Biochemist: The target is a bacterial SET domain-containing protein, with this sequence: MKNPDKSPVIDQPASGILEIPRPTRSEVVGVIRAAREYRLVAICPIPAGDLLFRIEGVQTTTPTRYSLQIGENLHVDLSGGHSTEEILDRYFWRFMNHSCAPNSLIRDREVVARRDIQPWESVTFDYNTTEWDMAEPFSCGCGSVDCLGIIRGLRYLTSSQRERLGTVASHLRRHMPGECRVPAGTSQA

The starting minibinder is: QPVRVYANLPGFTTPEDLREAIAEHKEMIKLAKKYYAGRPSDFASAERQVEAEIAVFREKLEEVLAQ

Predicted complex (target, then binder):
């Protein structure tokens, strides 16, 4: 099951938002609300290897449902008091859903396509590649062949499951079998 | 592979909710057609994604009605 609790608290979600709010800090993604869930989608073709956007936010040591882990005891989250416009424009990354067969990965706060992403595809990453021990685990409904079932963070994965993840965030790398490393080609000149 | 994005969410357990989701997704096709005017390849991709989601909701609706 996808995490329905990833939906933001926004002042006035109209019944079925039928227009795509497009973040001004991105040319390639939009936020839609459908089937009672906000989600981030591609709005144009995105080639494998392309940067989608960078993740912005306030650094904190206390994880929450919507925070993203960026270091051993360090997370990025929203500060309080944001308007709907700010959330859709700057903090739209919080609408990325989990997939056990994701189309994107996060590298040093950059969201990068793992494969070609087509218009209207949800932008997804594997939450276990950034989160050690999630504040709010959930049941995954992504439907992939190798779905993990319960998404709880890397801490709870077997060595075999960790190997299948491939690339993980730098703060998790010491917990990986020696074969699962960031490819040298992901460093850009 | 089939997209199973929303049919397993807790809020989609009744026929009425599933029919509403299907109707909403049909409206998304109209939104995509307007949004991608002049970009027929992008619209075709968006239409395929939404139709795959509709198929998942229809499958779930059939399962619920059979219970």
């Amino acid at each position: 099951m996808k995490n329905p609790d990833k939906s933001p608290v926004i002042d006035q979600p109209a019944s079925g938002i039928l227009e795509i709010p497009r973040p001004t800090r991105s040319e390639v993604v939009g936020v839609i609300r459908a089937a009672r869930e906000y989600r981030l989608v591609a709005i144009c073709p995105i080639p494998a290897g392309d940067l989608l956007f960078r993740i912005e936010g306030v650094q904190t040591t206390t994880p929450t449902r919507y925070s993203l882990q960026i270091g051993e005891n360090l997370h990025v989250d929203l500060s309080g008091g944001h308007s709907t416009e700010e959330i859709l424009d700057r903090y739209f990354w919080r609408f990325m859903n989990h997939s056990c067969a994701p189309n994107s990965l996060i590298r040093d706060r950059e969201v990068v396509a793992r494969r070609d992403i087509q218009p209207w595809e949800s932008v997804t990453f594997d939450y276990n590649t950034t989160e050690w021990d999630m504040a709010e685990p959930f049941s995954c409904g992504c439907g992939s062949v190798d779905c993990l079932g319960i998404i709880r963070g890397l801490r709870y994965l077997t060595s075999s499951q960790r190997e299948r993840l491939g690339t993980v965030a730098s703060h998790l790398r010491r917990h990986m079998p020696g074969e699962c490393r960031v490819p040298a080609g992901t460093s850009q000149a | 592979q089939p997209v199973r994005v929303y049919a397993n969410l807790p809020g989609f357990t009744t026929p009425e909710d599933l029919r509403e989701a299907i109707a909403e997704h049909k409206e998304m096709i109209k939104l995509a057609k307007k949004y991608y005017a002049g970009r027929p390849s992008d619209f075709a991709s968006a239409e395929r994604q939404v139709e795959a989601e509709i198929a998942v909701f229809r499958e779930k609706l059939e399962e619920v009605l059979a219970q």

Structural biologist: All the structures and binding effects here are computed, not measured, and may be mistaken.

Biochemist: Is complex formation favoured or disfavoured by glutamine in place of the binder's Met28?

Structural biologist: Strongly disfavoured, in the prediction. Met28, in the first helix, rests against the target's Ala34, and with glutamine no reliable bound arrangement emerges. This particular design may depend on that nonpolar contact. The starting sequence remains the template, the design on which replacements are made.

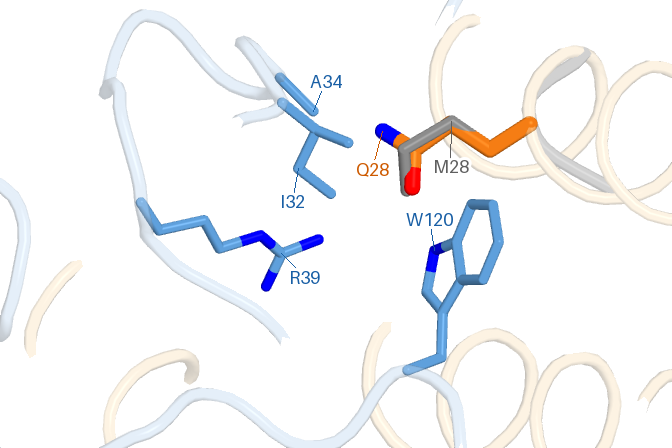
Glutamine in place of Met28, overlaid on the template's pose, with the old side chain gray, the new one orange and target residues Ile32, Ala34, Arg39 and Trp120 blue. Only one of the repeated predictions is pictured each time, with dashes for its possible hydrogen bonds; some don't hold up in repeat predictions, and the text doesn't count them.

Biochemist: Does a candidate with methionine in place of Pro10, tryptophan in place of Met28 and tyrosine in place of Ala46 improve binding?

Structural biologist: No, predicted binding is far worse, with no convincing complex. In the template, loop residue Pro10 grazes the target's Met1, while Met28 and Ala46 meet target Ala34 and Trp120 respectively. Large rings could crowd those spots, but no single replacement can be blamed.

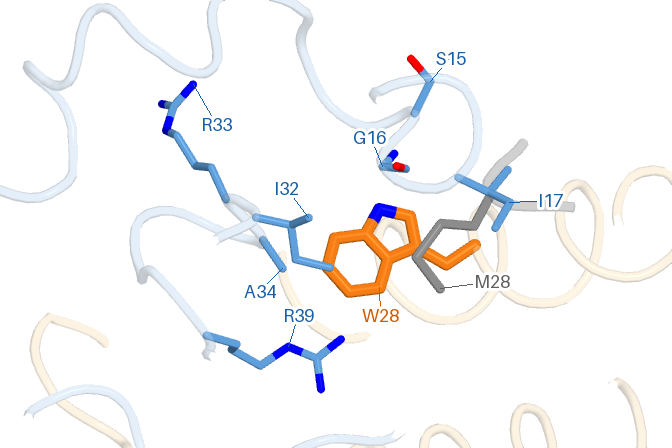
Tryptophan in place of Met28, with target residues Ile17, Ile32, Ala34 and Arg39.

Biochemist: With tyrosine in place of Arg4, does the binder bind more or less avidly?

Structural biologist: Much less avidly, the model suggests, and its position becomes uncertain. Arg4 sits in a loop and only brushes the target's Gly141 and Cys142, so the contacts don't explain the loss.

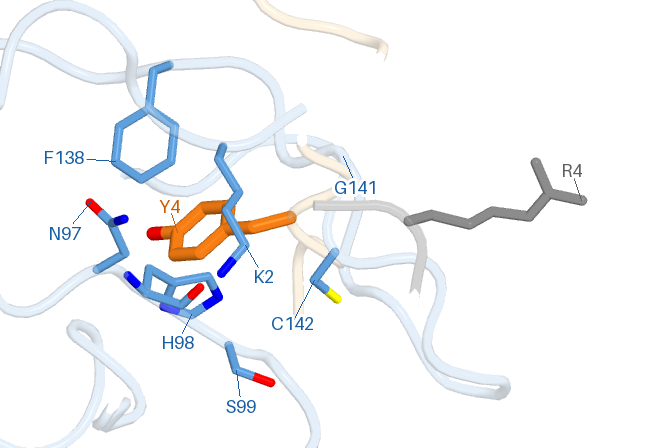
Tyrosine in place of Arg4, overlaid on the template's pose near target Asn97, Gly141 and Cys142.

Biochemist: What is the verdict on tyrosine in place of Asp42?

Structural biologist: Beneficial, as predicted binding goes. Asp42, in the second helix, lies against the target's Pro45 and Pro119. Tyrosine keeps both and also reaches target Cys44, and its ring plausibly suits this largely nonpolar patch better than a carboxylate does. The gain comes even though binder Glu24 leaves target Ala34 and binder Arg39 loses its hydrogen bond to the backbone of target Ile43. This candidate becomes the template.

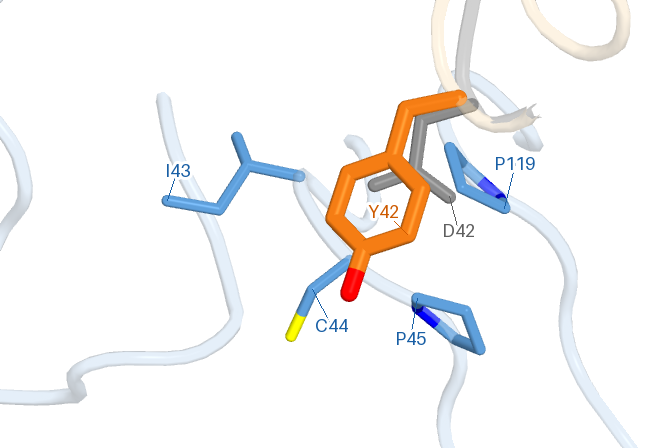
Tyrosine in place of Asp42, with target residues Ile43, Cys44, Pro45 and Pro119.

Biochemist: Do proline in place of Ala32, serine in place of Tyr42 and glycine in place of Ala46 reduce binding?

Structural biologist: Yes, predicted binding falls sharply, and no dependable pose remains. Both alanines sit against the target's Trp120, and Tyr42 covers its proline patch. Proline and glycine tend to destabilise helices, and serine lacks tyrosine's reach, so any of them could contribute.

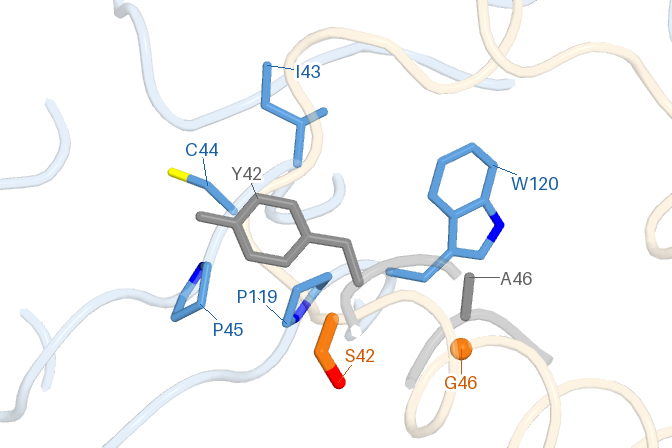
Serine in place of Tyr42 and glycine in place of Ala46, overlaid on the template's pose near target Pro45, Pro119 and Trp120.

Biochemist: Is complex formation favoured by serine in place of Tyr6, phenylalanine in place of His25 and isoleucine in place of Tyr35?

Structural biologist: It is heavily disfavoured in the model, and the binder sits differently. Position 6 loses its hold on target Arg39, position 25 moves from target Ala34 to Leu18, and position 35 keeps target Ile20 but trades Ile43 for Pro23. The tyrosines may help set the orientation, though neither is changed alone.

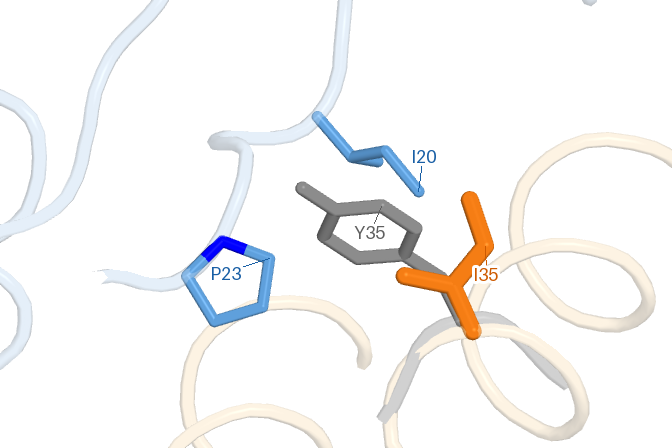
Isoleucine in place of Tyr35 near target Ile20 and Pro23, with the old binder overlaid on the new pose.

Biochemist: Do valine in place of Pro10, glutamate in place of His25 and valine in place of Leu31 improve binding?

Structural biologist: Yes, predicted binding improves, with a shift in pose. Val10 meets the target's Ser139, whereas proline had no lasting partner. In the first helix, position 25 exchanges contact with target Ala34 for a salt bridge to target Arg39, and position 31 moves from target Glu19 and Ile20 to Leu18 and Trp120. Binder Ala21 also settles onto target Ala35. Charge pairing and nonpolar packing may both help, but their shares can't be separated. All three replacements enter the template.

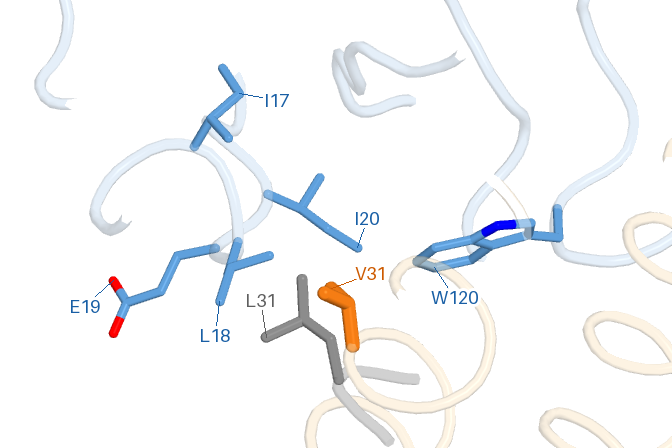
Valine in place of Leu31, with target residues Leu18, Glu19, Ile20 and Trp120.

Biochemist: On this template, is binding more or less avid with tyrosine in place of Arg4?

Structural biologist: Apparently neither; predicted binding looks about the same. Arg4 now lies against the target's Arg115. Tyrosine keeps that contact and adds target Glu121, while binder Val31 loses target Trp120. The effect of this replacement seems to depend on the surrounding design. The template keeps Arg4.

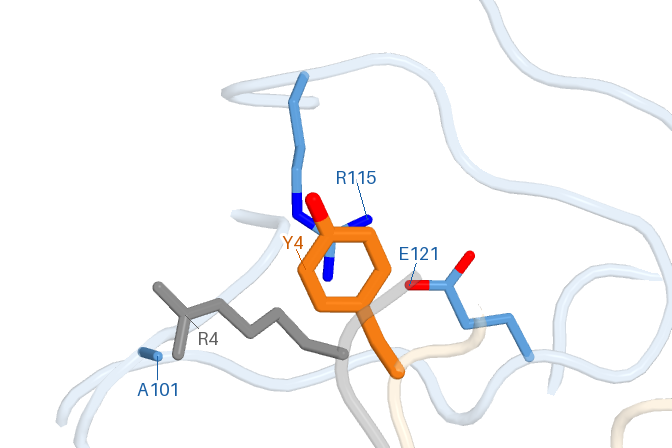
Tyrosine in place of Arg4, with target residues Ala101, Arg115 and Glu121.

Biochemist: Your verdict on tyrosine in place of Arg4, valine in place of Ala7 and glutamine in place of Met28?

Structural biologist: Neutral in the prediction, so none is carried forward. Position 4 still meets target Arg115, and position 7 still skims target Gly141 and Cys142. Gln28 retains methionine's contacts with target Ile32 and Ala34 and adds a hydrogen bond to Trp120. That may offset losses elsewhere, as binder Ala21 and Tyr35 let go of target Ala35 and Ile20 respectively.

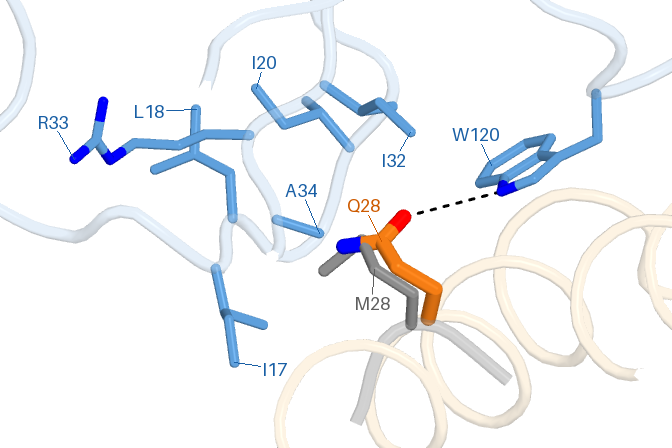
Glutamine in place of Met28, with target residues Ile32, Ala34 and Trp120.

Biochemist: Does asparagine in place of Ser45 reduce binding?

Structural biologist: Yes, a large drop is predicted. Ser45, in the second helix, hydrogen bonds to the backbone of the target's Pro119. Asparagine still touches that proline but loses the bond, perhaps because only a short side chain fits the geometry. The pose shifts, and new contacts of binder Glu24 and Tyr35 with target Ile17 and Pro21 don't compensate.

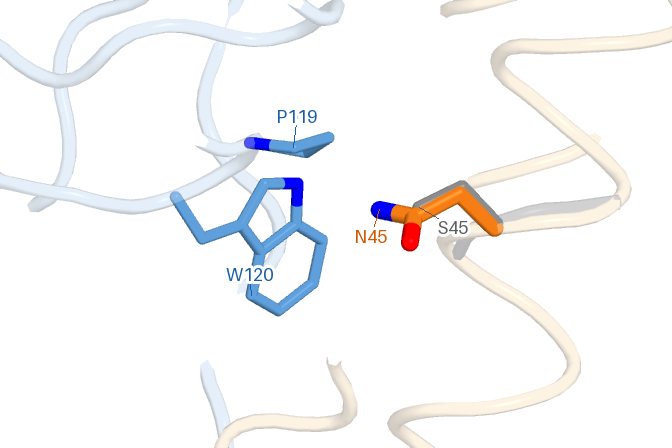
Asparagine in place of Ser45 near target Pro119 and Trp120, with the old binder overlaid on the new pose.

Biochemist: Is the complex favoured or disfavoured by glutamine in place of Asn8, glutamate in place of Asp17 and aspartate in place of Tyr36?

Structural biologist: Greatly disfavoured, with no trustworthy placement in the model. In the template, Asn8 touches target Glu37 and Asp17 forms a salt bridge with target Arg36. Tyr36 lies against target Ile43 and Trp120 and hydrogen bonds to the Ile43 backbone. A short, charged aspartate probably can't do that job, though the other replacements may matter too.

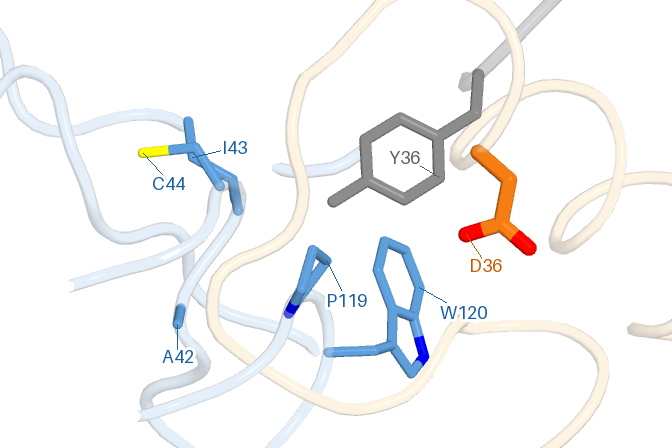
Aspartate in place of Tyr36, overlaid on the template's pose near target Ile43 and Trp120.

Biochemist: Does binding improve with tyrosine in place of Val10, aspartate in place of Glu25 and methionine in place of Phe57?

Structural biologist: No, it is computed to be much worse, and the candidate finds no clear pose. The original residues meet the target's Ser139, Arg39 and Ala35, respectively. Added bulk in the loop, a shorter reach for the salt bridge or the missing ring at 57 could each be responsible.

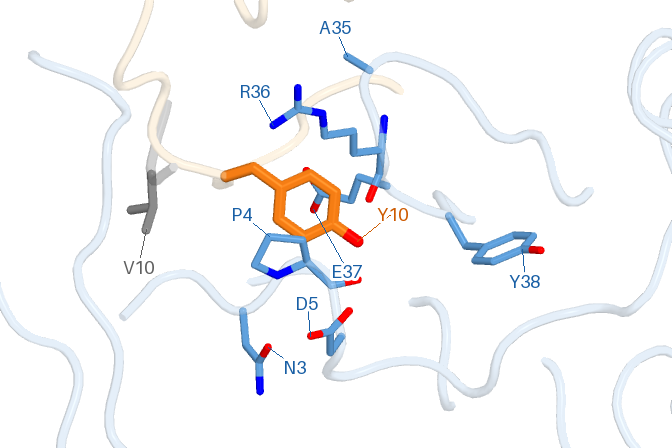
Tyrosine in place of Val10, overlaid on the template's pose near target Pro4, Arg36 and Glu37.

Biochemist: With tryptophan in place of Tyr42, does the binder hold on more or less avidly?

Structural biologist: Far less avidly, by the prediction. Tryptophan keeps target Cys44 and gains Ile43 but gives up Pro45 and Pro119. The pose shifts, and binder Val31 loses target Trp120. I infer that this patch suits tyrosine's size and shape, and that being aromatic is not enough.

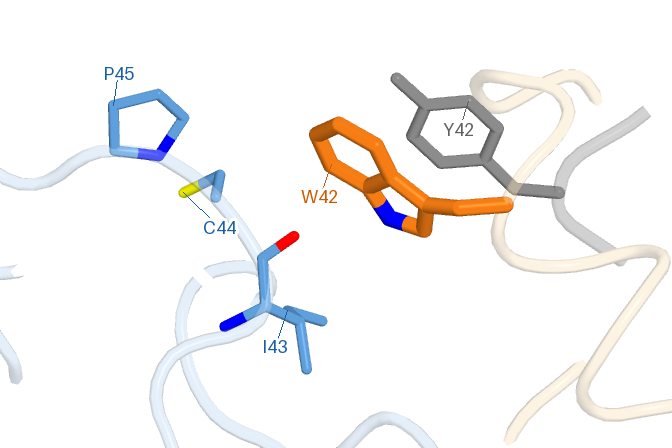
Tryptophan in place of Tyr42 near target Ile43, Cys44 and Pro45, with the old binder overlaid on the new pose.

Biochemist: And the verdict on isoleucine in place of Phe12?

Structural biologist: Highly detrimental in the model. Phe12 reaches from the loop onto the target's Ala35 and Arg36, whereas isoleucine finds no stable contact. The binder shifts, bringing its Tyr35 to target Pro23 but parting Val10, Glu25 and Val31 from target Ser139, Arg39 and Trp120. The flat ring seems to anchor the wider interface.

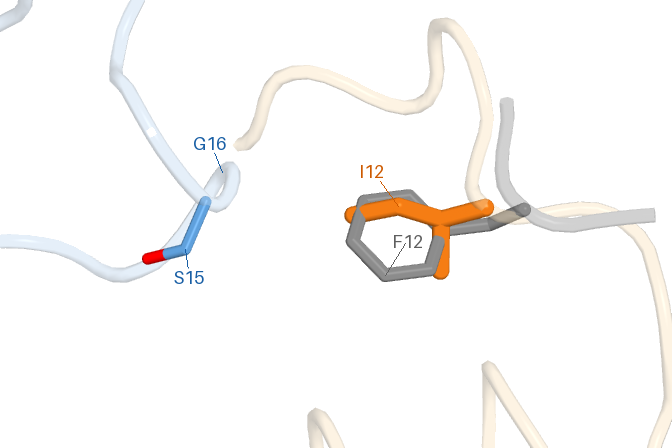
Isoleucine in place of Phe12 near target Ser15 and Gly16, with the old binder overlaid on the new pose.

Biochemist: Is binding reduced by threonine in place of Val10, isoleucine in place of Tyr42 and tyrosine in place of Phe57?

Structural biologist: Yes, the expected reduction is large. Thr10 only grazes target Ser139, where valine made firm contact. Ile42 keeps target Pro119 but loses Cys44 and Pro45, while position 57 stays on target Ala35. Thinner packing is a plausible cause, though it can't be assigned to one replacement.

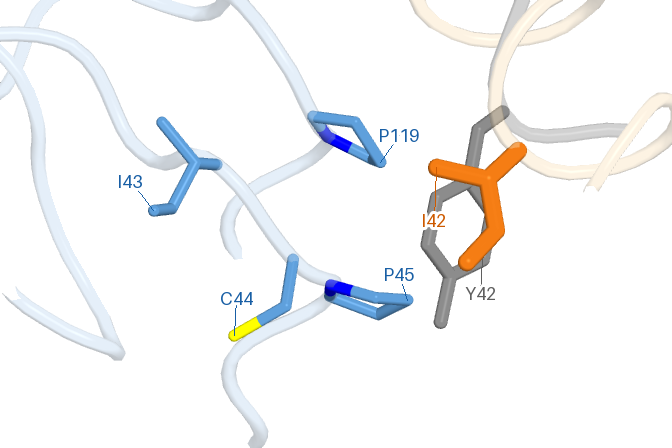
Isoleucine in place of Tyr42, with target residues Cys44, Pro45 and Pro119.

Biochemist: Is complex formation favoured by valine in place of Phe12, lysine in place of Met28 and leucine in place of Val50?

Structural biologist: It is predicted to be strongly disfavoured, with a different pose. Val12 loses phenylalanine's contacts. Position 28 leaves target Ile32 and Ala34 for Ile20 and a salt bridge with Glu19, and Leu50 presses on target Trp120, which valine scarcely reached. The new contacts apparently can't make up for the arrangement that is lost.

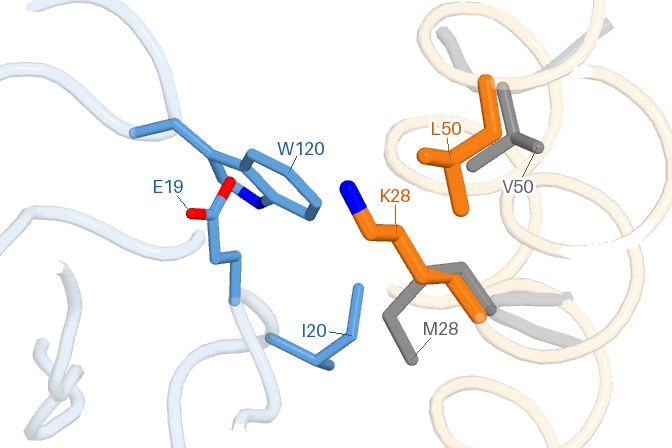
Lysine in place of Met28 and leucine in place of Val50 near target Glu19, Ile20 and Trp120, with the old binder overlaid on the new pose.

Biochemist: Do valine in place of Asn8, glutamine in place of Phe12 and arginine in place of Glu25 improve binding?

Structural biologist: No, modelled binding is far worse, and the binder docks another way. Position 8 loses target Glu37, and position 12 loses target Ala35 and Arg36. Glu25 paired with the target's Arg39, whereas Arg25 merely brushes its Leu18. Repulsion between the arginines may add to the loss of the loop contacts.

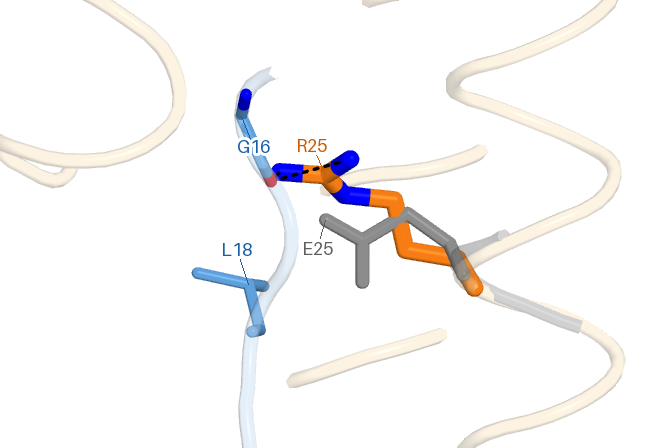
Arginine in place of Glu25 near target Gly16 and Leu18, with the old binder overlaid on the new pose.

Biochemist: Which design comes out best overall?

Structural biologist: The template carrying Val10, Glu25, Val31 and Tyr42. It is predicted to bind far better than the start, with a confidently modelled interface. Its sequence is: QPVRVYANLVGFTTPEDLREAIAEEKEMIKVAKKYYAGRPSYFASAERQVEAEIAVFREKLEEVLAQ

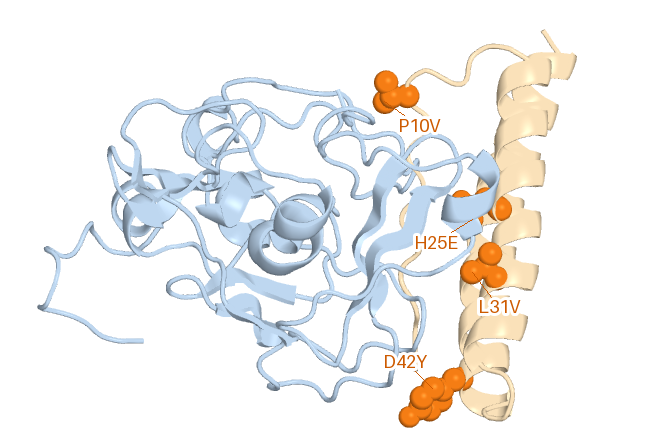
The whole final complex, with the target pale blue, the binder pale orange and side chains that differ from the start as orange spheres.

Biochemist: So what does this target want from a binder?

Structural biologist: The predictions favour close packing around the target's Ile43, Pro45, Pro119 and Trp120. The binder supplies tyrosine at 42 for the prolines, small alanines at 32 and 46 against the tryptophan, and Tyr36 and Ser45 for hydrogen bonds to the backbone. Along the target's Ala34 to Arg39, they favour phenylalanine at 12, nonpolar support from Met28 and Phe57, and acidic side chains: Asp17 and Glu20 for target Arg36, Glu25 and Glu53 for target Arg39.

Single replacements give the clearest support to Phe12, Tyr42 and Ser45, while Val10, Glu25 and Val31 earn credit only as a group. Tolerance at 4 and 28 appears to depend on the template. The predictions argue against isoleucine at 12, tryptophan at 42 and asparagine at 45 and, less directly, against helix breakers facing target Trp120 or a positive charge facing target Arg39.